# Fitting a minibinder to a DUF5615 protein

The surface this binder covers is mostly helical, with exposed leucine, isoleucine and valine side chains bordered by charged residues and short loops. It belongs to a DUF5615 domain-containing protein from Aurantimonadaceae, and the binder is a helical chain of 88 residues. Every structure and outcome here is computed, and none is measured.

Target sequence: MKALLDEGVPKTVALLLRELGLEAAKFPNAWKGLRNGDLLRRLGENGYDCLITCDKNLLQQQNTTGLEISVIVLPTQDIVKLSAIAESIAAAFVEVRPNLPLLIDQDGGIRRFSAGKAQKN

Starting binder: QSSSSEIRRAASRFVEILARIAYRNSGLRELYEEFMSAVRNKRPSPEELAKAFRDILEELDDEEDLDIDPRELRSLAEAVQELIELAQ

This is the structural model for those sequences.
């Protein structure tokens, strides 16, 4: 599985994952400003099959399962908090599939995305 | 009082790791020197230290060709987390 960190994710998360034996690419500077539909197209065209993002709305807006893209949603952009849950991010990385998008909470709990749950607003 | 000891240990660990990173990354030497000067002269509170350390982590995140051991990054973040907890 070839993962990309979304624009809003601290690039140093890639270093944290590498220590845990996992590889995720930093967001390319040339791709800054892409909207989610264009991003997902570029991701597939460049051989990525997983997106790690802080955008909680992406799964409601985009058919990532149909695009064969796995998605992990992080709870925060805060590198200190992300470091504290790095093992949970790694666990999600191992488990995630296009039809099993995963969300990680602030304490590292991993949950399946549910369209009905996303309607809590 | 014991919190003062814990604060000093966390800050010392962060500074020691940052010094090694700055030695390997010449673009970070000025950042390191400015931080050390501020700490020596201002005697920041734990909250001010945590904020300063967090700002440094953000500066590291902006570096394109950062030569850093992932374990060093983890230890920096852990020191910041410890300071945040001690400030509460």
């Amino acid at each position: 599985m070839k993962a990309l960190l979304d624009e809003g994710v601290p690039k140093t998360v890639a270093l944290l994952l590498r220590e845990l034996g996992l590889e995720a690419a930093k967001f390319p500077n040339a791709w800054k400003g892409l909207r989610n539909g264009d991003l997902l197209r570029r991701l597939g065209e460049n051989g990525y099959d997983c997106l790690i993002t802080c955008d909680k709305n992406l799964l409601q807006q985009q058919n990532t399962t149909g695009l064969e893209i796995s998605v992990i949603v992080l709870p925060t952009q805060d590198i200190v908090k992300l470091s504290a849950i790095a093992e949970s991010i790694a666990a999600a990385f191992v488990e995630v599939r296009p039809n099993l998008p995963l969300l990680i909470d602030q304490d590292g709990g991993i949950r399946r995305f549910s369209a009905g749950k996303a309607q809590k607003n | 009082q014991s919190s003062s000891s814990e604060i000093r240990r966390a800050a010392s660990r962060f500074v020691e790791i940052l010094a090694r990173i700055a030695y390997r990354n010449s673009g970070l030497r000025e950042l390191y020197e400015e931080f050390m000067s501020a700490v020596r002269n201002k005697r920041p509170s734990p909250e001010e230290l945590a904020k300063a350390f967090r700002d440094i982590l953000e500066e590291l995140d902006d570096e394109e060709d950062l030569d850093i051991d992932p374990r060093e990054l983890r230890s920096l973040a852990e020191a910041v987390q410890e300071l945040i907890e001690l400030a509460q």

Each mutant is built on and compared with the incumbent, the best design so far. Changes always refer to the binder.

1. E64M replaces a loop glutamate that hydrogen-bonds to the target's Asn29. According to the prediction, the binder is no better or worse at holding the target, so the incumbent stays. Methionine only grazes the target's Lys26, suggesting that the lost hydrogen bond matters little.

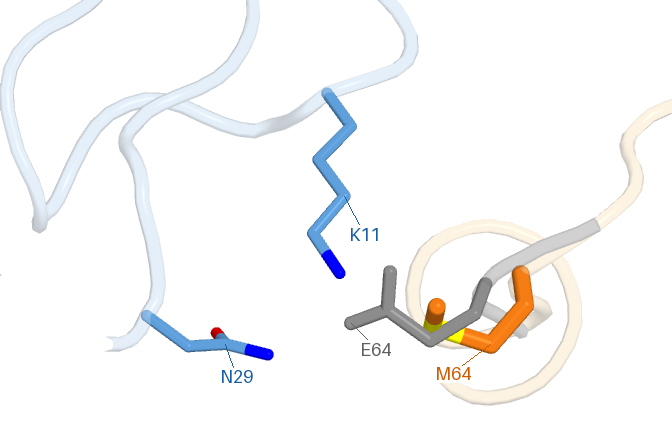
E64M near the target's Lys11 and Asn29, with the old side chain gray, the new one orange and target residues blue. In every panel, a dashed line is a polar contact in that particular model; the text goes by what most predictions agree on, which may be fewer bonds.

2. L57Y/E64D/V80I alters a helix 3 leucine resting on the target's Ile79, the same loop glutamate, and a helix 4 valine against the target's own Val80. Carrying these changes, the binder is expected to attach far less firmly. No reliable pose emerges. Larger side chains may crowd the hydrophobic contacts, but no single change can be blamed.

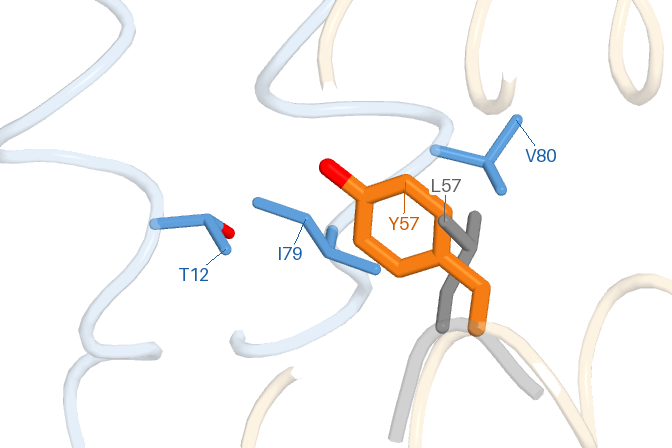
L57Y with the target's Thr12, Ile79 and Val80.

3. P70A replaces a helix 4 proline lying against the target's Leu15 and Glu19. Here's my read: probably a gain in predicted affinity, making this the new incumbent. Alanine keeps the same partners, so the benefit may come from a small side chain that fits while letting the helix form more regularly.

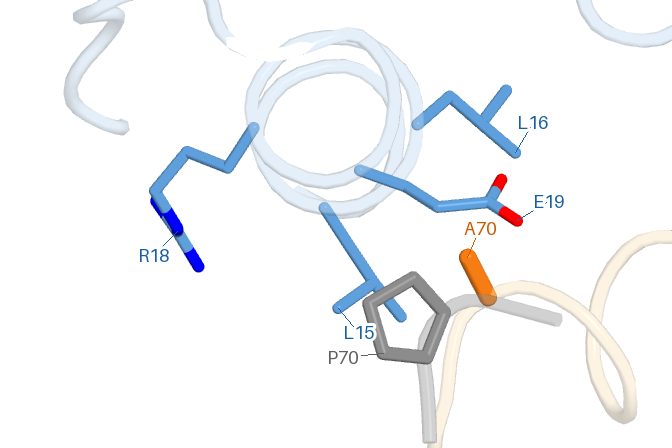
P70A with the target's Leu15, Leu16, Arg18 and Glu19.

4. R54H/I68Y/V80A changes an arginine salt-bridged to the target's Asp78, a loop isoleucine brushing its Leu15, and the valine facing its Val80. The prediction leaves the binder's hold about the same, and the incumbent stands. His54 now rests on the target's Val80 and Tyr68 on its Leu15, while Ala80 scarcely makes contact. The new packing may offset the lost salt bridge.

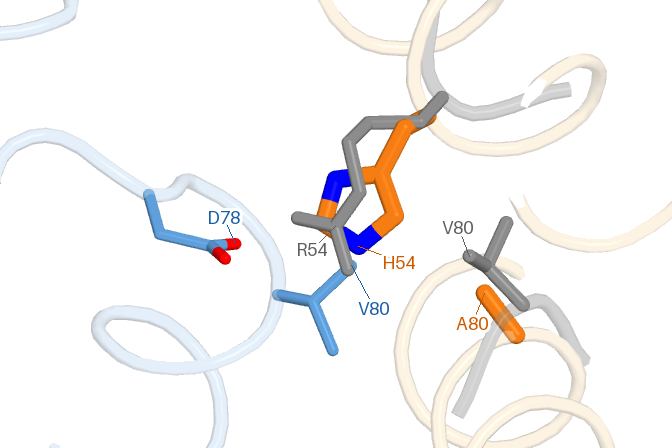
R54H and V80A with the target's Asp78 and Val80.

5. I68A/D69V/L73E alters two loop residues that skim the target's Leu15, plus a helix 4 leucine seated on its Thr12 and Leu16. This binder is predicted to attach much less firmly and has no dependable pose. My suspect is Glu73, since burying a charge against a hydrophobic patch is costly, though it is not tested alone.

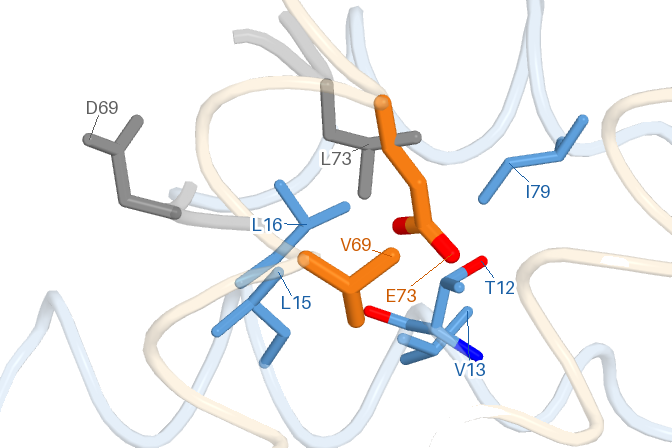
L73E and D69V, overlaid on the earlier pose, near the target's Thr12, Leu15, Leu16 and Ile79.

6. Q1S/G27S/A38V changes the first residue and two in helix 2, none in steady contact with the target. My read is a probable loss in predicted affinity, so the changes are dropped. The new residues also stay clear of the target, and the binder's Glu64 even gains a salt bridge to the target's Lys11. The contacts don't explain this result.

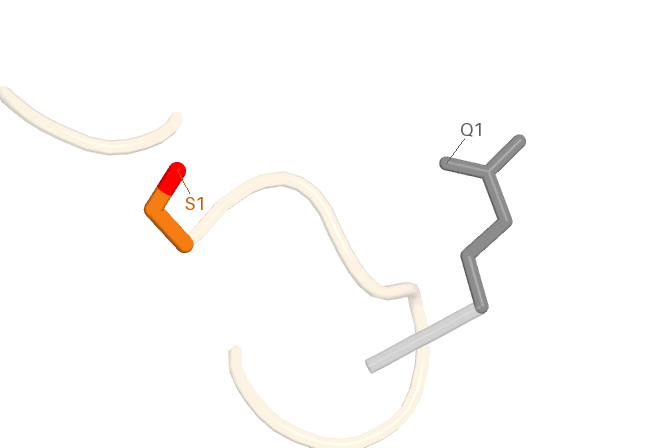
Q1S, with the old binder overlaid on the new pose and no target residue nearby.

7. E16D/R54K/D62R changes two residues with no steady target contact and the arginine paired with the target's Asp78. According to the prediction, the binder holds the target better, and all three changes enter the incumbent. Lys54 keeps the salt bridge and adds packing on the target's Val80, while the binder's Glu64 pairs with the target's Lys11. Either could help, but the credit can't be divided.

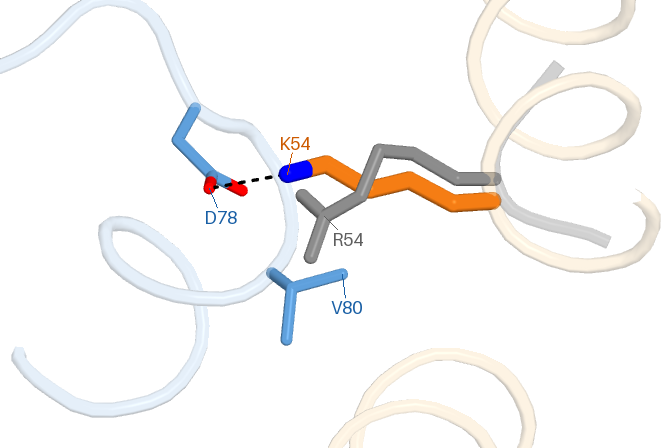
R54K with the target's Asp78 and Val80.

8. E64K/A70I/R74Y replaces the glutamate now engaging the target's Lys11, Lys26 and Asn29, the alanine on its Leu15, Leu16 and Glu19, and an arginine touching its Leu16 and paired with its Glu87. The modelled binder attaches far less firmly. Ile70 keeps its partners and Tyr74 lies on the target's Leu16 and Ser83, but the salt bridges disappear. Lys64 also brings positive charge toward the target's lysines, probably a poor match.

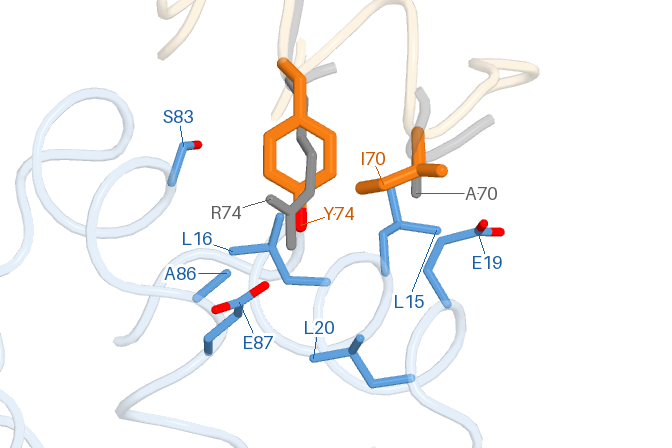
A70I and R74Y near the target's Leu15, Leu16, Glu19, Ser83 and Glu87.

9. D61E/D69E/R71L lengthens a helix 3 aspartate that hydrogen-bonds to the backbone of the target's Lys11 and Thr12 and to the Thr12 side chain. It also alters an aspartate grazing the target's Leu15 and an arginine paired with its Glu19. I read this as probably a large loss in predicted affinity. Glu61 keeps the hydrogen bonds, but Leu71 makes no steady contact and the binder's Glu64 loses its salt bridges. The longer side chain may push the binder out of position.

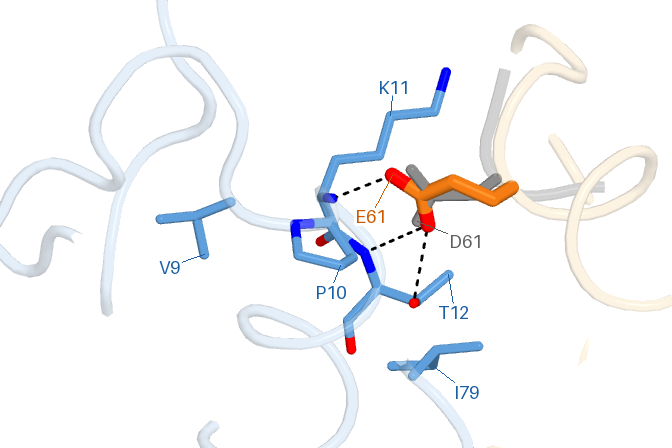
D61E with the target's Pro10, Lys11, Thr12 and Ile79.

10. I56A trims a helix 3 residue with no steady target contact. The predicted hold is no better or worse, and the incumbent remains. Alanine stays off the target too. The binder's Glu64 loses its salt bridge to the target's Lys26, which suggests that this pairing is dispensable.

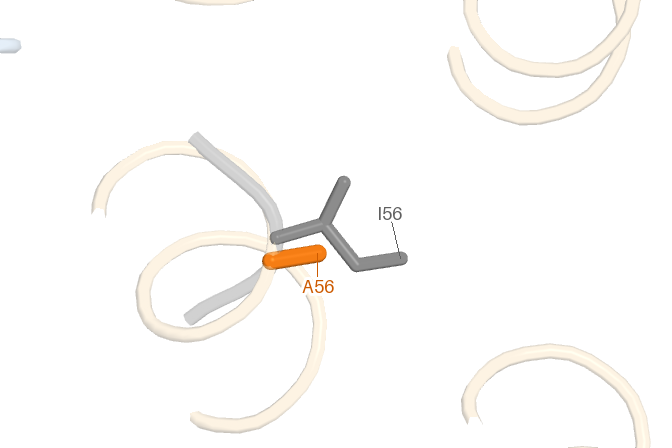
I56A, with no target residue close enough to draw.

11. L57Y/D61W/D69E changes the leucine on the target's Ile79, the aspartate at its Lys11 and Thr12, and the loop aspartate near its Leu15. The binder is expected to attach far less firmly, and no convincing pose appears. Tryptophan cannot accept the aspartate's hydrogen bonds, and two neighboring aromatic rings may be too bulky here.

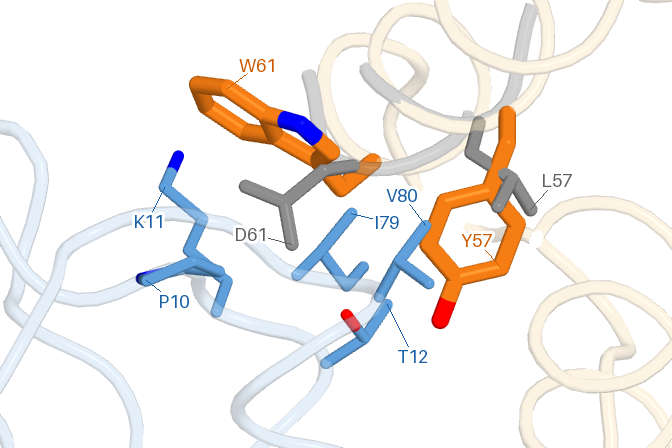
D61W and L57Y, overlaid on the earlier pose, near the target's Pro10, Lys11, Thr12 and Ile79.

12. A70G/R74Q/A77L alters helix 4 at the alanine on the target's Leu15, Leu16 and Glu19, the arginine paired with its Glu87, and an alanine skimming its Val80 and Ser83. My read is probably a steep drop in predicted affinity. Leu77 packs broadly on the target's Leu16, Ile79, Val80 and Ser83, yet Gly70 and Gln74 hardly reach the surface. Leucine may prop the helix away, and glycine may weaken it.

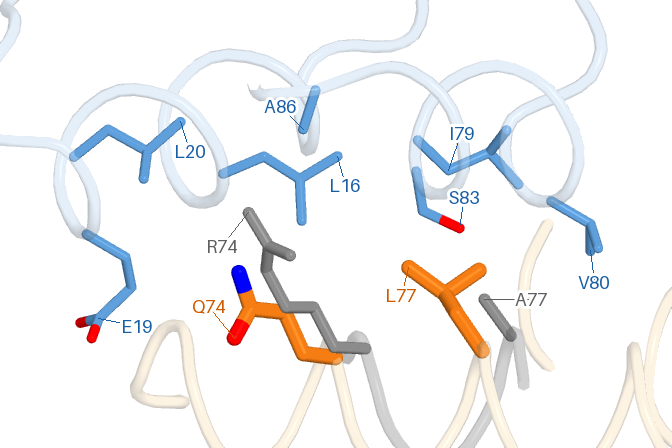
A77L and R74Q near the target's Leu16, Glu19, Ile79, Val80 and Ser83.

13. E78G removes a helix 4 side chain with no steady target contact. According to the prediction, the binder holds about as well, leaving the incumbent in place. Glycine adds no contacts, and the helix apparently tolerates its flexibility here.

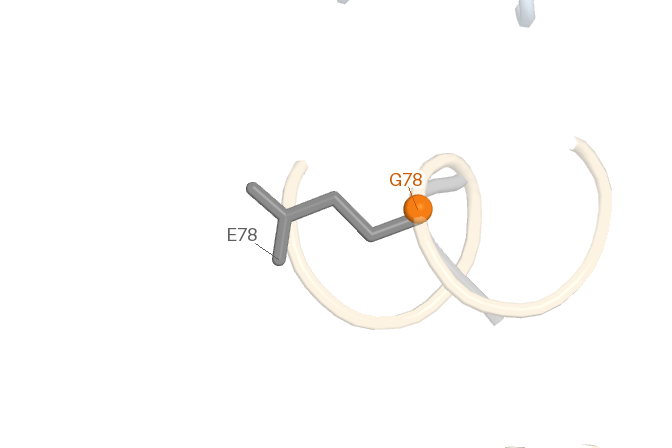
E78G, with no target residue in range.

14. Q81L replaces a helix 4 glutamine resting on the target's Val80. Carrying it, the binder is predicted to attach much less firmly, with no trustworthy pose. Leucine looks like a natural partner for valine, so the known contact doesn't explain this. Perhaps the position needs glutamine's unbranched stem and neutral polar tip.

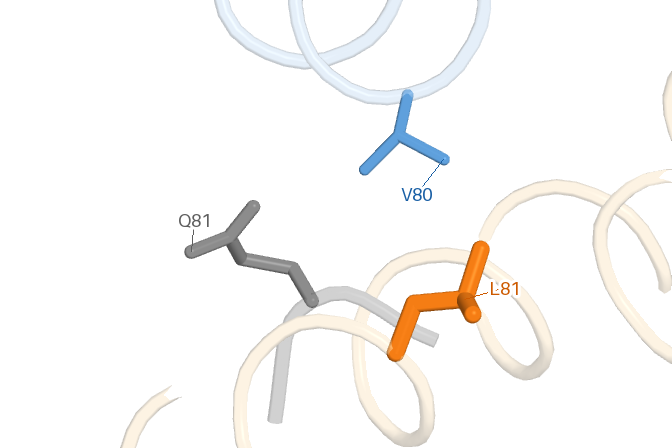
Q81L, overlaid on the earlier pose, beside the target's Val80.

15. L57I/D61I/Q81E changes the residues meeting the target's Ile79, its Lys11 and Thr12, and its Val80, respectively. Here I read a probable large loss in predicted affinity. The pose is again uncertain. Ile61 cannot make the aspartate's hydrogen bonds and Glu81 would put charge beside a valine, so either might contribute.

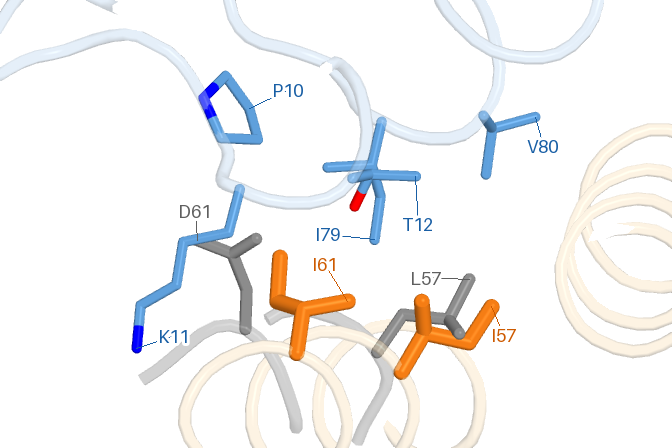
D61I and L57I with the target's Pro10, Lys11, Thr12, Ile79 and Val80.

16. E6Q/I21V/L73V changes two helix 1 residues away from the target and the leucine on its Thr12 and Leu16. The prediction gives the binder a better hold, and this becomes the incumbent. Val73 keeps both partners, and the binder's Asp61 now also touches the target's Ile79. A smaller hydrophobic side chain may allow closer seating, although the distant changes could matter too.

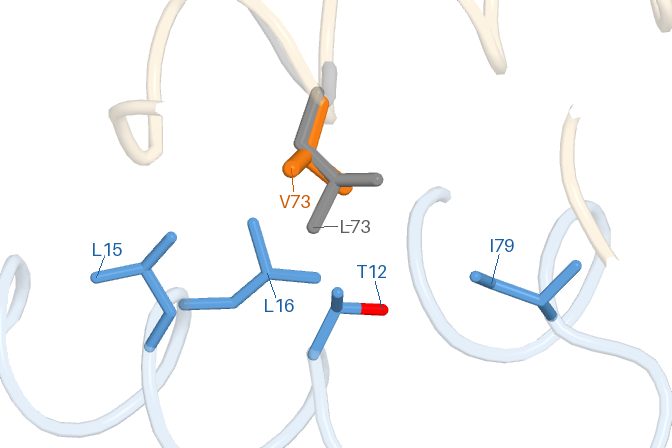
L73V with the target's Thr12, Leu15, Leu16 and Ile79.

17. D61V replaces only the aspartate that hydrogen-bonds to the target's Lys11 and Thr12. This binder is expected to attach far less firmly. Valine packs on the target's Thr12 and Ile79, but the hydrogen bonds vanish and the binder's Glu58 sits near the like-charged Asp78 of the target. Aspartate likely anchors the interface by capping exposed backbone NH groups at the start of a target helix.

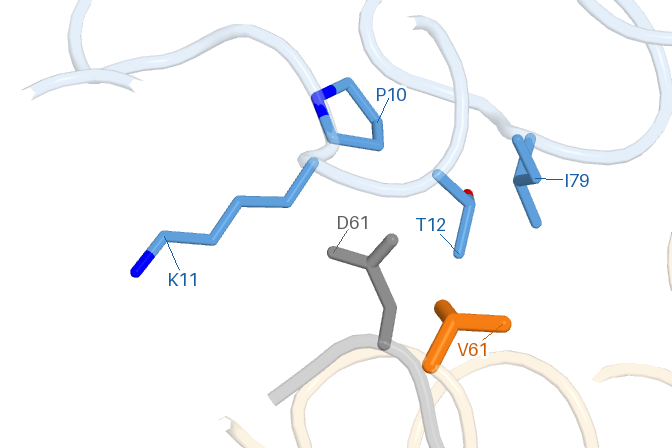
D61V with the target's Pro10, Lys11, Thr12 and Ile79.

18. E58W/V73S/R74L changes a glutamate grazing the target's Ile79, the valine on its Thr12 and Leu16, and the arginine paired with its Glu87. My read is probably a large fall in predicted affinity. Trp58 rests on the target's Pro10 and Ile79, and Leu74 on its Leu16 and Ser83, but Ser73 makes only faint contact. The added packing seemingly cannot replace the valine and the salt bridge.

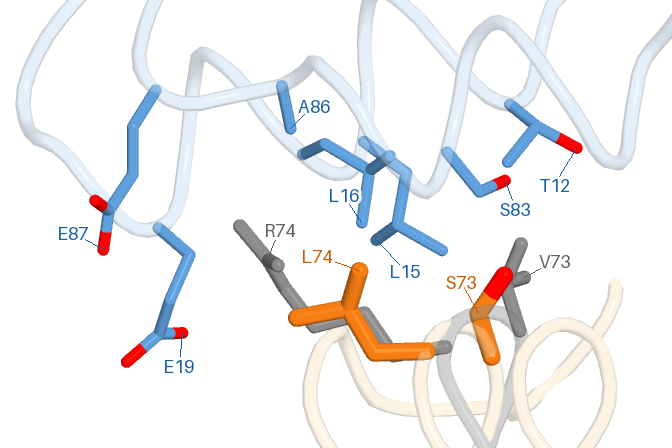
R74L and V73S near the target's Thr12, Leu15, Leu16, Ser83 and Glu87.

19. G27S/I56A/R71A changes three residues without steady target contact in the incumbent. According to the prediction, the hold is no better or worse, so the incumbent stays. Ala71 just brushes the target's Glu19, and the binder's Lys54 stops packing on the target's Val80. These contacts appear to be minor.

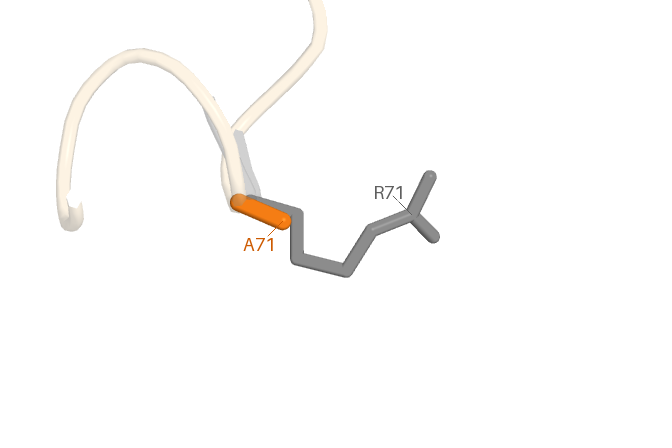
R71A, with no target residue near enough to show.

The best design is mutant 16, which carries E6Q/E16D/I21V/R54K/D62R/P70A/L73V. It has a confidently modelled interface and is predicted to bind far better than the starting design.

Final binder: QSSSSQIRRAASRFVDILARVAYRNSGLRELYEEFMSAVRNKRPSPEELAKAFKDILEELDREEDLDIDAREVRSLAEAVQELIELAQ

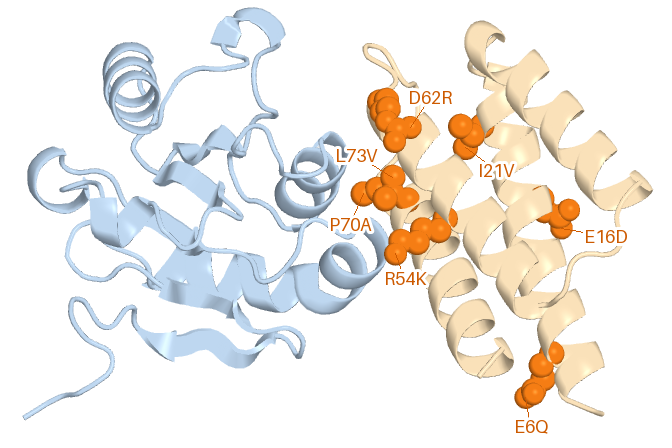
The final complex, with the target pale blue, the binder pale orange and the changed side chains as orange spheres.

For this target, the predictions favor an aspartate at binder position 61, hydrogen-bonded to the target's Lys11 and Thr12, and a glutamine at 81 against its Val80. Single changes support both. They also favor compact hydrophobic side chains: alanine over proline at 70 and, on less direct evidence, valine at 73 on the target's Thr12 and Leu16, and leucine at 57 on its Ile79.

Around that core, the favored design pairs Arg74 with the target's Glu87, Lys54 with its Asp78, and Glu64 with its Lys11. Every mutant lacking Arg74 fares far worse, though always with other changes, while positions 54 and 64 tolerate some substitution. The predictions argue against hydrophobic replacements at 61 and 81 and, more tentatively, against lengthening residue 61, polar residues at 73, and added bulk at 57, 70 or 77.